The target is a glutaredoxin domain-containing protein from Ceratocystidaceae: MTSATERVAELTKEPIVLFTKSWCPYCTDSKNVFKKLGYQFTVYDLDQMSDGNELQDALEQVTGQRTVPNNFIGGKSVGGNSDLQALYAKGKLAGLLEAAGAVKV

The starting design is a 76-residue minibinder: SGEGRRELRIEIRQARETIRFAKENPEFGDEGIRELREILREMREVLRNATEEEMKEAVKEYRKRQQEIMEKYLPN

Computed backbone of the complex, before any changes:
Amino acid sequence: MTSATERVAELTKEPIVLFTKSWCPYCTDSKNVFKKLGYQFTVYDLDQMSDGNELQDALEQVTGQRTVPNNFIGGKSVGGNSDLQALYAKGKLAGLLEAAGAVKV
Amino acid sequence: SGEGRRELRIEIRQARETIRFAKENPEFGDEGIRELREILREMREVLRNATEEEMKEAVKEYRKRQQEIMEKYLPN
Repeated sequence: MTSATERVAELTKEPIVLFTKSWCPYCTDSKNVFKKLGYQFTVYDLDQMSDGNELQDALEQVTGQRTVPNNFIGGKSVGGNSDLQALYAKGKLAGLLEAAGAVKV
Repeated sequence: SGEGRRELRIEIRQARETIRFAKENPEFGDEGIRELREILREMREVLRNATEEEMKEAVKEYRKRQQEIMEKYLPN
């Protein structure tokens, strides 16, 4: 038996995972951070998944955040686009990515 | 120090971009645009008047409210 919370845990086993929606204007900004740094990352568009609403509920339960993007590094949410941009600007993102075993393309 | 202000400024920029996107999307009406503009106006007031901790909490609240409005008009 797999709950939506267990499914979130499974989906976030990869080093970099983004939960997004296809219409989200600032989800592209989050993706671009990882693209510019040259890292491989996984994207789940919740509005295009049959269990997307259940996953969004589970993401809120696990992280306290229902909004997209929801950026995961090493199985832990670092928040939305503004949170990610702040980490990048402060030079803290590289250390988190290295600790998570992030893979360069 | 300054982290809440930085995050709120980024969120404000994104809110302006979201309004522009909504204006170009035929599924939004004048009411939807007005709702998004009110959130932007509130964020700017917080930027001027709030503490760093208040700004961090405001980012979470406005992000949530903005997405709720977007989801009223766009596919989930």

The site mixes exposed aromatic rings, the target's Trp23 and Tyr26, with polar and charged residues such as Lys21, Asp29, Ser82 and Asp83. The binder meets it with helices 1 and 3 and its C-terminal tail. All structures here come from computer modelling, and their binding outcomes are computed rather than measured.

Each candidate carries mutations in the binder and is compared with the reference, the best design so far. Its mutations carry forward only if it becomes the new reference.

## Candidate 1: positions 10, 63 and 74

Judged against the starting design, the Ile10Val, Arg63Lys, Leu74Met variant has a looser predicted hold on the target. In the reference, binder Ile10 rests on target Ser82 and binder Leu74 on target Trp23. Binder Arg63 lies against the target's Thr67, hydrogen-bonds to its Ser82 and pairs with its Asp83. Lysine keeps the charge without arginine's broad hydrogen-bonding group, but the candidate has no reliable pose to show which change matters.

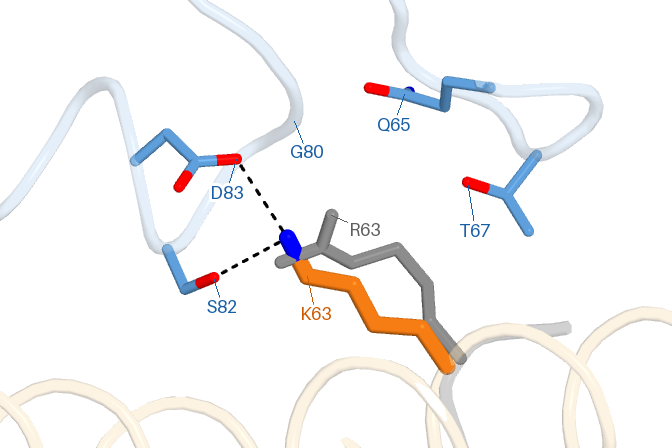
Arg63Lys near target Thr67, Ser82 and Asp83, with the old side chain gray, the new one orange and target residues blue. The close-ups each come from a single predicted structure, whose polar contacts are dashed; the text counts only contacts that most of the models share.

## Candidate 2: positions 10, 14, 18 and 67

Ile10Thr, Gln14His, Thr18His and Gln67Glu are expected to leave the binder gripping less tightly. Binder Gln14 originally touches target Tyr26 and hydrogen-bonds to target Asn81, while binder Gln67 bonds to the target backbone at Arg66 and Val68. Charged glutamate cannot donate a hydrogen bond as glutamine does, a possible cost, though the new placement is uncertain.

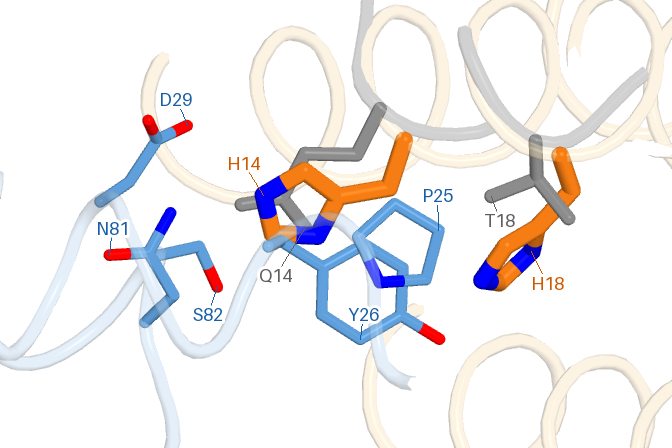
Gln14His and Thr18His, laid onto the reference pose, near target Pro25, Tyr26 and Asn81.

## Candidate 3: positions 14 and 17

With Gln14Met and Glu17Arg, the binder is predicted to bind less readily. Binder Glu17 on helix 1 sits close to the like-charged target Asp29, so arginine could relieve a repulsion. Methionine, however, gives up the amide that bonds to target Asn81. No dependable complex emerges, and this pair by itself does not help.

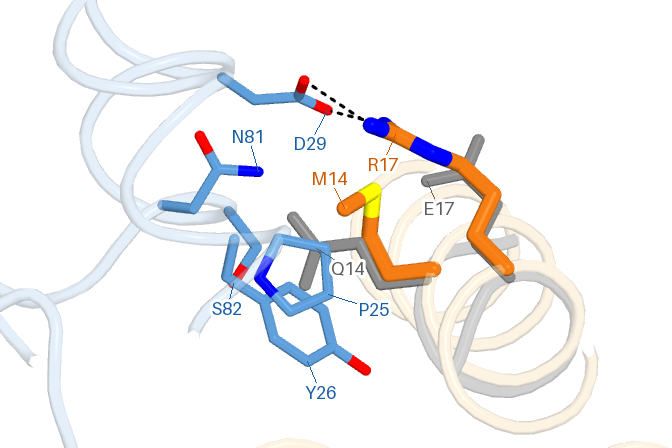
Gln14Met and Glu17Arg beside target Pro25, Tyr26, Asp29 and Asn81.

## Candidate 4: positions 3, 14, 63 and 76

My read on Glu3Leu, Gln14Lys, Arg63Asp and Asn76Tyr is a loss in predicted affinity. The mutations remove the charges that pair binder Glu3 with target Lys90 and binder Arg63 with target Asp83. They also put a bulky ring at the tail's end, previously in only faint contact. Aspartate might repel target Asp83, but the binding geometry is unresolved.

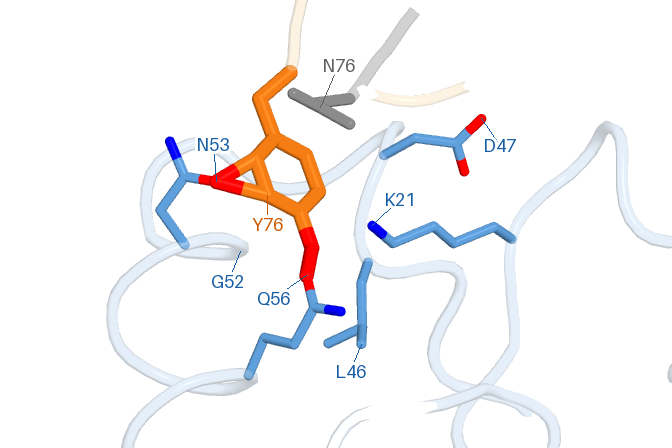
Asn76Tyr among target Lys21, Asp47, Asn53 and Gln56.

## Candidate 5: positions 6, 14 and 21

Against the reference, the modelled hold of the Arg6Pro, Gln14Asn, Phe21Leu variant is looser. Binder Arg6 and Phe21 only graze the target beforehand, and the variant cannot be placed with confidence. Proline may disturb helix 1, and the shorter asparagine may fail to reach target Asn81.

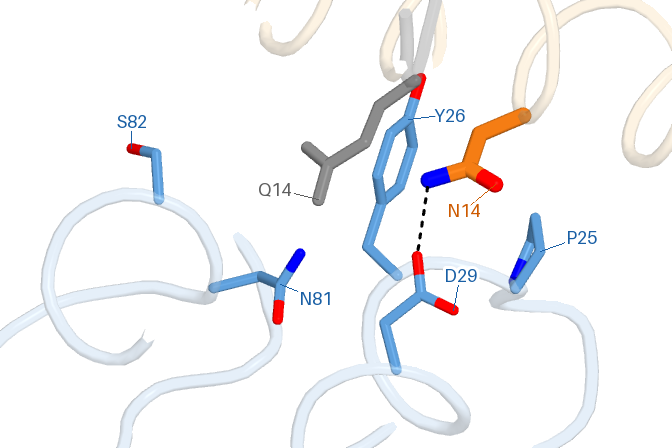
Gln14Asn near target Tyr26 and Asn81.

## Candidate 6: positions 14, 17 and 21

Gln14Met, Glu17Arg and Phe21Tyr are predicted to leave the binder bound more tightly, and this candidate becomes the reference. Binder Met14 now lies across target Pro25 and Tyr26, whose rings suit a flexible nonpolar side chain. Binder Arg17 also meets Pro25 and turns the repulsion with target Asp29 into a salt bridge. Binder Tyr21 settles against target Trp23, which phenylalanine only brushed.

The pose shifts too. The binder's Glu3 and Ile10 leave target Lys90 and Ser82, while its Glu11, Gln67 and Asn76 gain contacts with target Tyr26, Trp23 and Asp47, respectively. Only Phe21Tyr separates this candidate from candidate 3, so tyrosine makes the difference when Met14 and Arg17 are present.

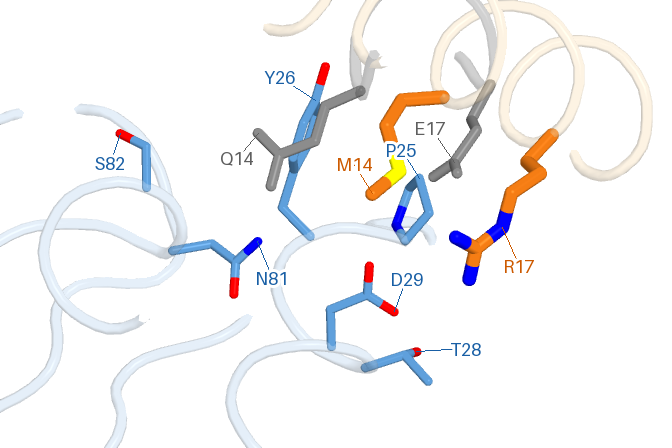
Gln14Met and Glu17Arg with target Pro25, Tyr26, Thr28 and Asp29.

## Candidate 7: positions 33 and 66

Carrying Ile33Tyr and Gln66Ile, the binder is expected to bind about as before, so the reference stays. Position 33 on helix 2 makes no lasting target contact with either side chain. Binder Gln66 only skims target Tyr26, and losing that touch appears to cost little.

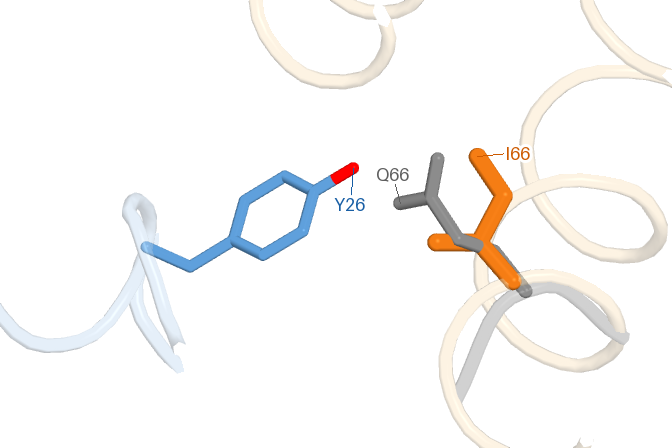
Gln66Ile beside target Tyr26.

## Candidate 8: positions 64 and 66

For Lys64Glu and Gln66Asn, the computed verdict is a large loss in affinity. Neither helix 3 residue makes substantial target contact in the reference, yet the candidate finds no convincing pose. The contacts do not explain this result.

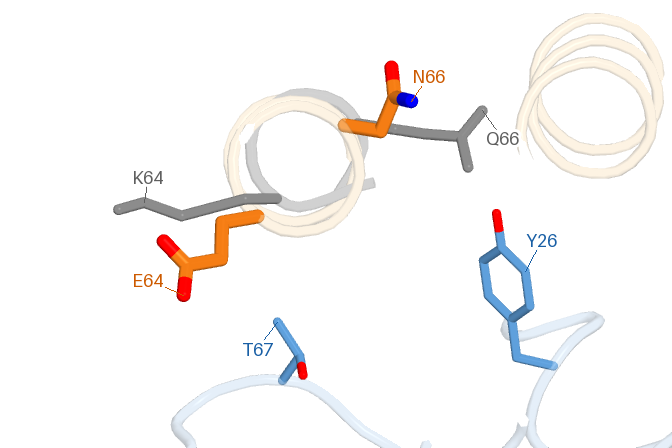
Lys64Glu and Gln66Asn near target Tyr26 and Thr67.

## Candidate 9: positions 74 and 76

Compared with the reference, the Leu74Phe, Asn76Ile variant has a far looser predicted hold. In the reference tail, Leu74 leans on target Trp23, and Asn76 hydrogen-bonds to target Lys21, Asn53 and Gln56. Isoleucine's side chain can make none of those bonds. That is a plausible cause, although without a trustworthy pose we cannot exclude a part for phenylalanine.

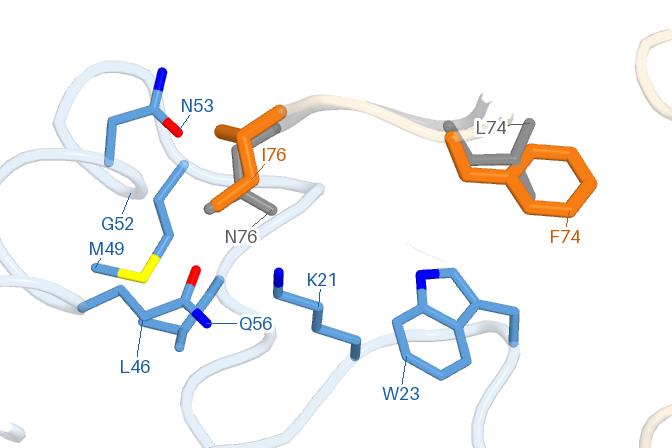
Asn76Ile and Leu74Phe with target Lys21, Trp23, Asn53 and Gln56.

## Candidate 10: positions 11 and 21

Glu11Met and Tyr21Arg are expected to leave the binder attached much less tightly. Both positions serve the target's aromatic rings: binder Glu11 hydrogen-bonds to Tyr26, and binder Tyr21 rests on Trp23. Methionine is a poor hydrogen-bond partner, and arginine replaces a ring with a flexible charged chain. Either could explain why no clear binding mode survives.

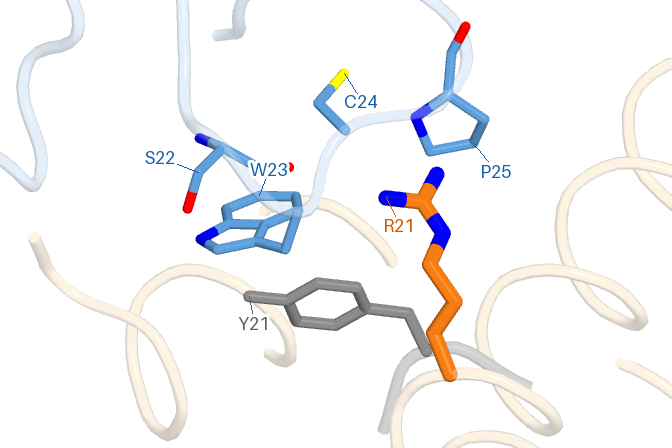
Tyr21Arg, laid onto the reference pose, near target Ser22, Trp23 and Pro25.

## Candidate 11: positions 11 and 17

With Glu11Asp and Arg17Met, the modelled binder engages the target far less readily. Methionine cannot keep the salt bridge from binder Arg17 to target Asp29, and aspartate, one carbon shorter than glutamate, may fall short of target Tyr26. The new pose is unreliable, so their shares of the loss are unknown.

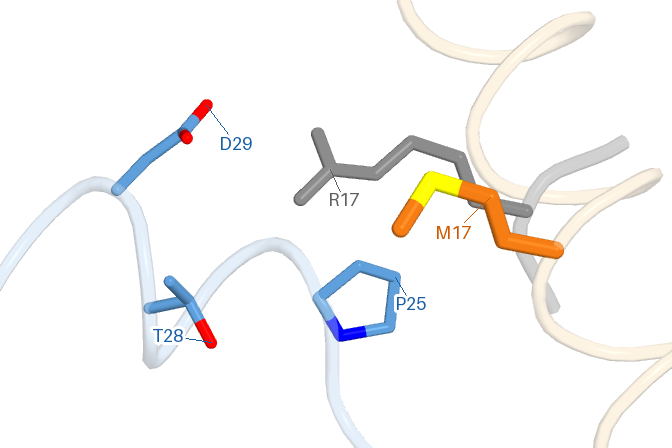
Arg17Met beside target Pro25, Thr28 and Asp29.

## Candidate 12: positions 21 and 74

I read Tyr21Phe with Leu74Asn as a large drop in predicted affinity. Both original binder residues press against target Trp23. One mutation removes a hydroxyl, and the other trades a hydrophobic side chain for a small polar one. They may weaken the enclosure of that tryptophan, though no well-defined complex confirms it.

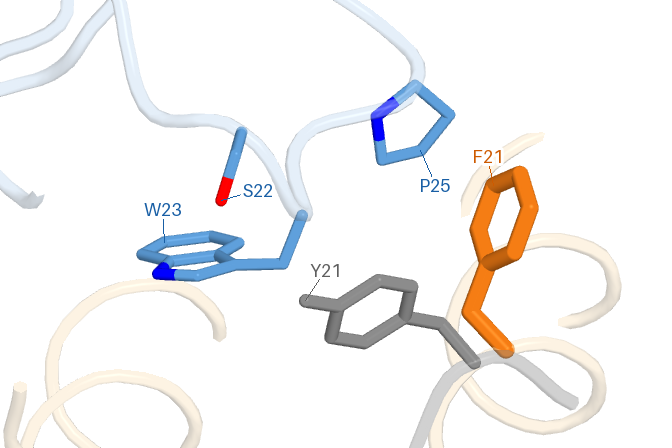
Tyr21Phe near target Ser22, Trp23 and Pro25.

## Candidate 13: positions 25, 39, 63 and 64

Judged against the reference, the Asn25Glu, Ile39Leu, Arg63Pro, Lys64Glu variant has a far firmer computed hold, and all four mutations carry forward. Binder Arg63, by now only skimming target Tyr26 and Ser82, gives way to a proline that sits against Tyr26. Binder Glu64 reaches target Thr67, where lysine had no steady contact. Binder positions 25 and 39 stay off the interface, and the tail's Asn76 loses its bond to target Lys21.

Proline usually strains a helix, but here its compact ring may suit the tyrosine surface. No single mutation can take the credit. Notice that Lys64Glu also appears in candidate 8, with the opposite outcome in different company.

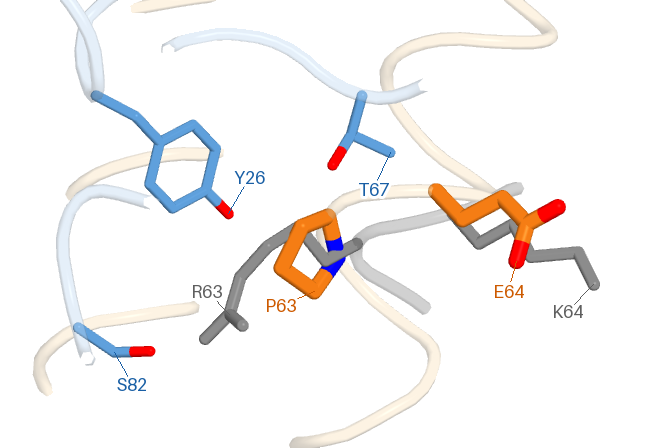
Arg63Pro and Lys64Glu with target Tyr26, Thr67 and Ser82.

## Candidate 14: positions 64, 67 and 76

Glu64Lys, Gln67Glu and Asn76Gln are predicted to leave the binder bound much less tightly. Binder Lys64 lets go of target Thr67. Binder Glu67 gains a salt bridge with target Lys21 but loses glutamine's bond to the backbone of target Val68, and binder Gln76 loses contact with target Asp47 and Asn53. The pose shifts, breaking the contacts of binder Pro63 and Gln66 with target Tyr26. The new charge pair apparently cannot repay these losses.

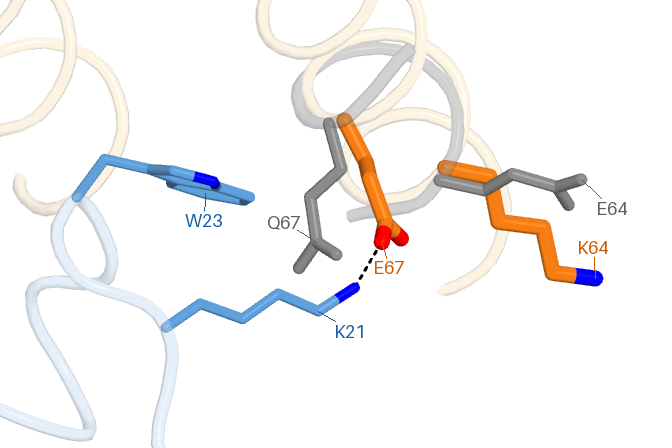
Gln67Glu and Glu64Lys, with the old binder laid onto the new pose and target Lys21 and Trp23 drawn.

## Candidate 15: positions 18 and 28

Given Thr18Ser and Phe28Met, the binder is expected to bind more readily, and it becomes the reference. Binder residue 18 only grazes target Pro25 before and after, and loop residue 28 has no steady target contact. Elsewhere, binder Asn76 gains hydrogen bonds to target Lys21 and Gln56. The benefit may be indirect, as the mutated residues' own contacts do not account for it.

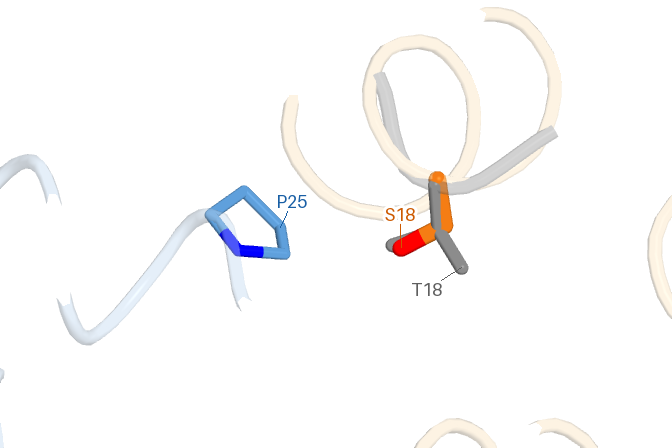
Thr18Ser beside target Pro25.

## Candidate 16: positions 17, 21, 62 and 63

My reading of Arg17Lys, Tyr21Ser, Tyr62Trp and Pro63Leu is a large loss in computed affinity. Binder Lys17 still touches target Pro25, but lacks arginine's bond to that residue's backbone and its salt bridge with target Asp29. Positive charge alone seems insufficient here. Binder Ser21 scarcely reaches target Trp23, and binder Trp62 is out of steady contact. Binder Leu63 meets target Tyr26 and Thr67, evidently without compensating.

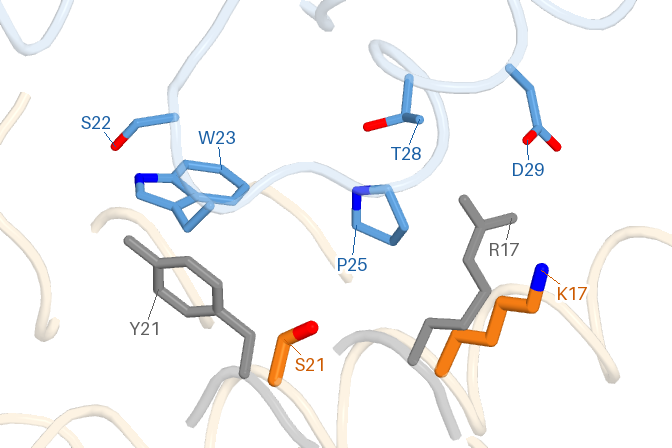
Arg17Lys and Tyr21Ser near target Trp23, Pro25 and Asp29.

## Candidate 17: positions 17, 21, 67 and 76

Relative to the reference, the Arg17Val, Tyr21Trp, Gln67Met, Asn76His variant's predicted hold is far looser. Valine cannot pair with target Asp29, and methionine lacks the amide that bonds to the backbone of target Val68. Tryptophan enlarges the ring beside target Trp23, while histidine reshapes the tail's hydrogen-bonding tip. Lost polar contacts are a likely cause, though the model offers no secure pose.

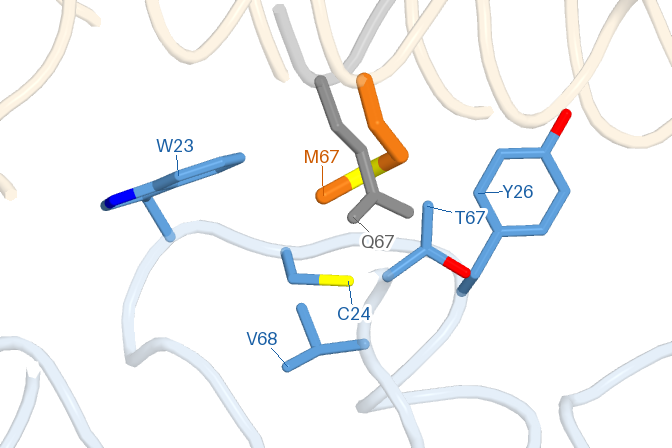
Gln67Met among target Trp23, Thr67 and Val68.

## Candidate 18: positions 21 and 74

Tyr21Phe and Leu74Phe are expected to leave the binder holding less tightly. Both phenylalanines still contact target Trp23, but binder residue 21 no longer lies against target Ser22. This agrees with the preference for tyrosine seen between candidates 3 and 6, although Leu74Phe may contribute.

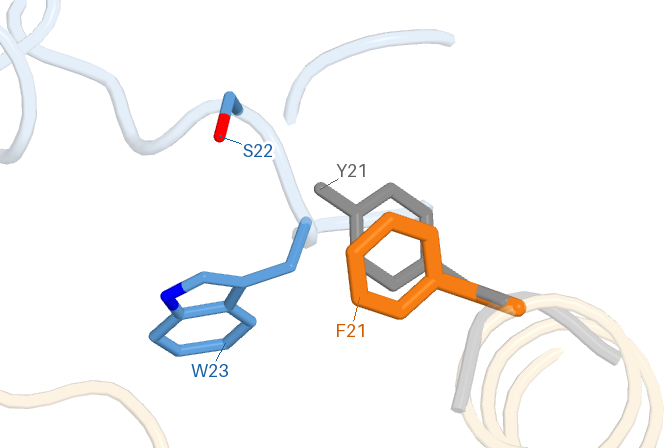
Tyr21Phe beside target Ser22 and Trp23.

## What this target wants

The best design is candidate 15, predicted to bind far better than the start: SGEGRRELRIEIRMARRSIRYAKEEPEMGDEGIRELRELLREMREVLRNATEEEMKEAVKEYPERQQEIMEKYLPN

It carries Gln14Met, Glu17Arg, Thr18Ser, Phe21Tyr, Asn25Glu, Phe28Met, Ile39Leu, Arg63Pro and Lys64Glu, and its interface is modelled with confidence.

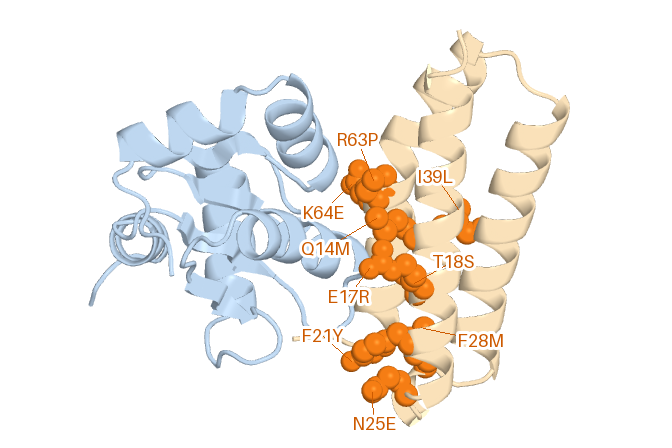
The whole final complex, with the target pale blue, the binder pale orange and side chains that differ from the start as orange spheres.

The predictions favor a binder that surrounds the target's exposed rings. Around target Trp23, they favor tyrosine at binder position 21, alongside nonpolar Met70 and Leu74. Target Tyr26 is met by the binder's flexible Met14, compact Pro63 and hydrogen-bonding Glu11.

They also favor polar side chains of the proper reach around those rings. Binder Arg17 and Arg13 pair with target Asp29, binder Gln67 bonds to the backbone of target Val68, and binder Glu64 rests on target Thr67. Toward the tail, binder Glu71 and Asn76 engage target Lys21 and Gln56, with Asn76 also bonding to target Asn53.

The predictions argue against replacing the binder's Arg17, Tyr21, Gln67, Leu74 or Asn76, even with close chemical relatives. Most of those replacements come bundled with other mutations, so the evidence for an individual side chain is clearest for Tyr21.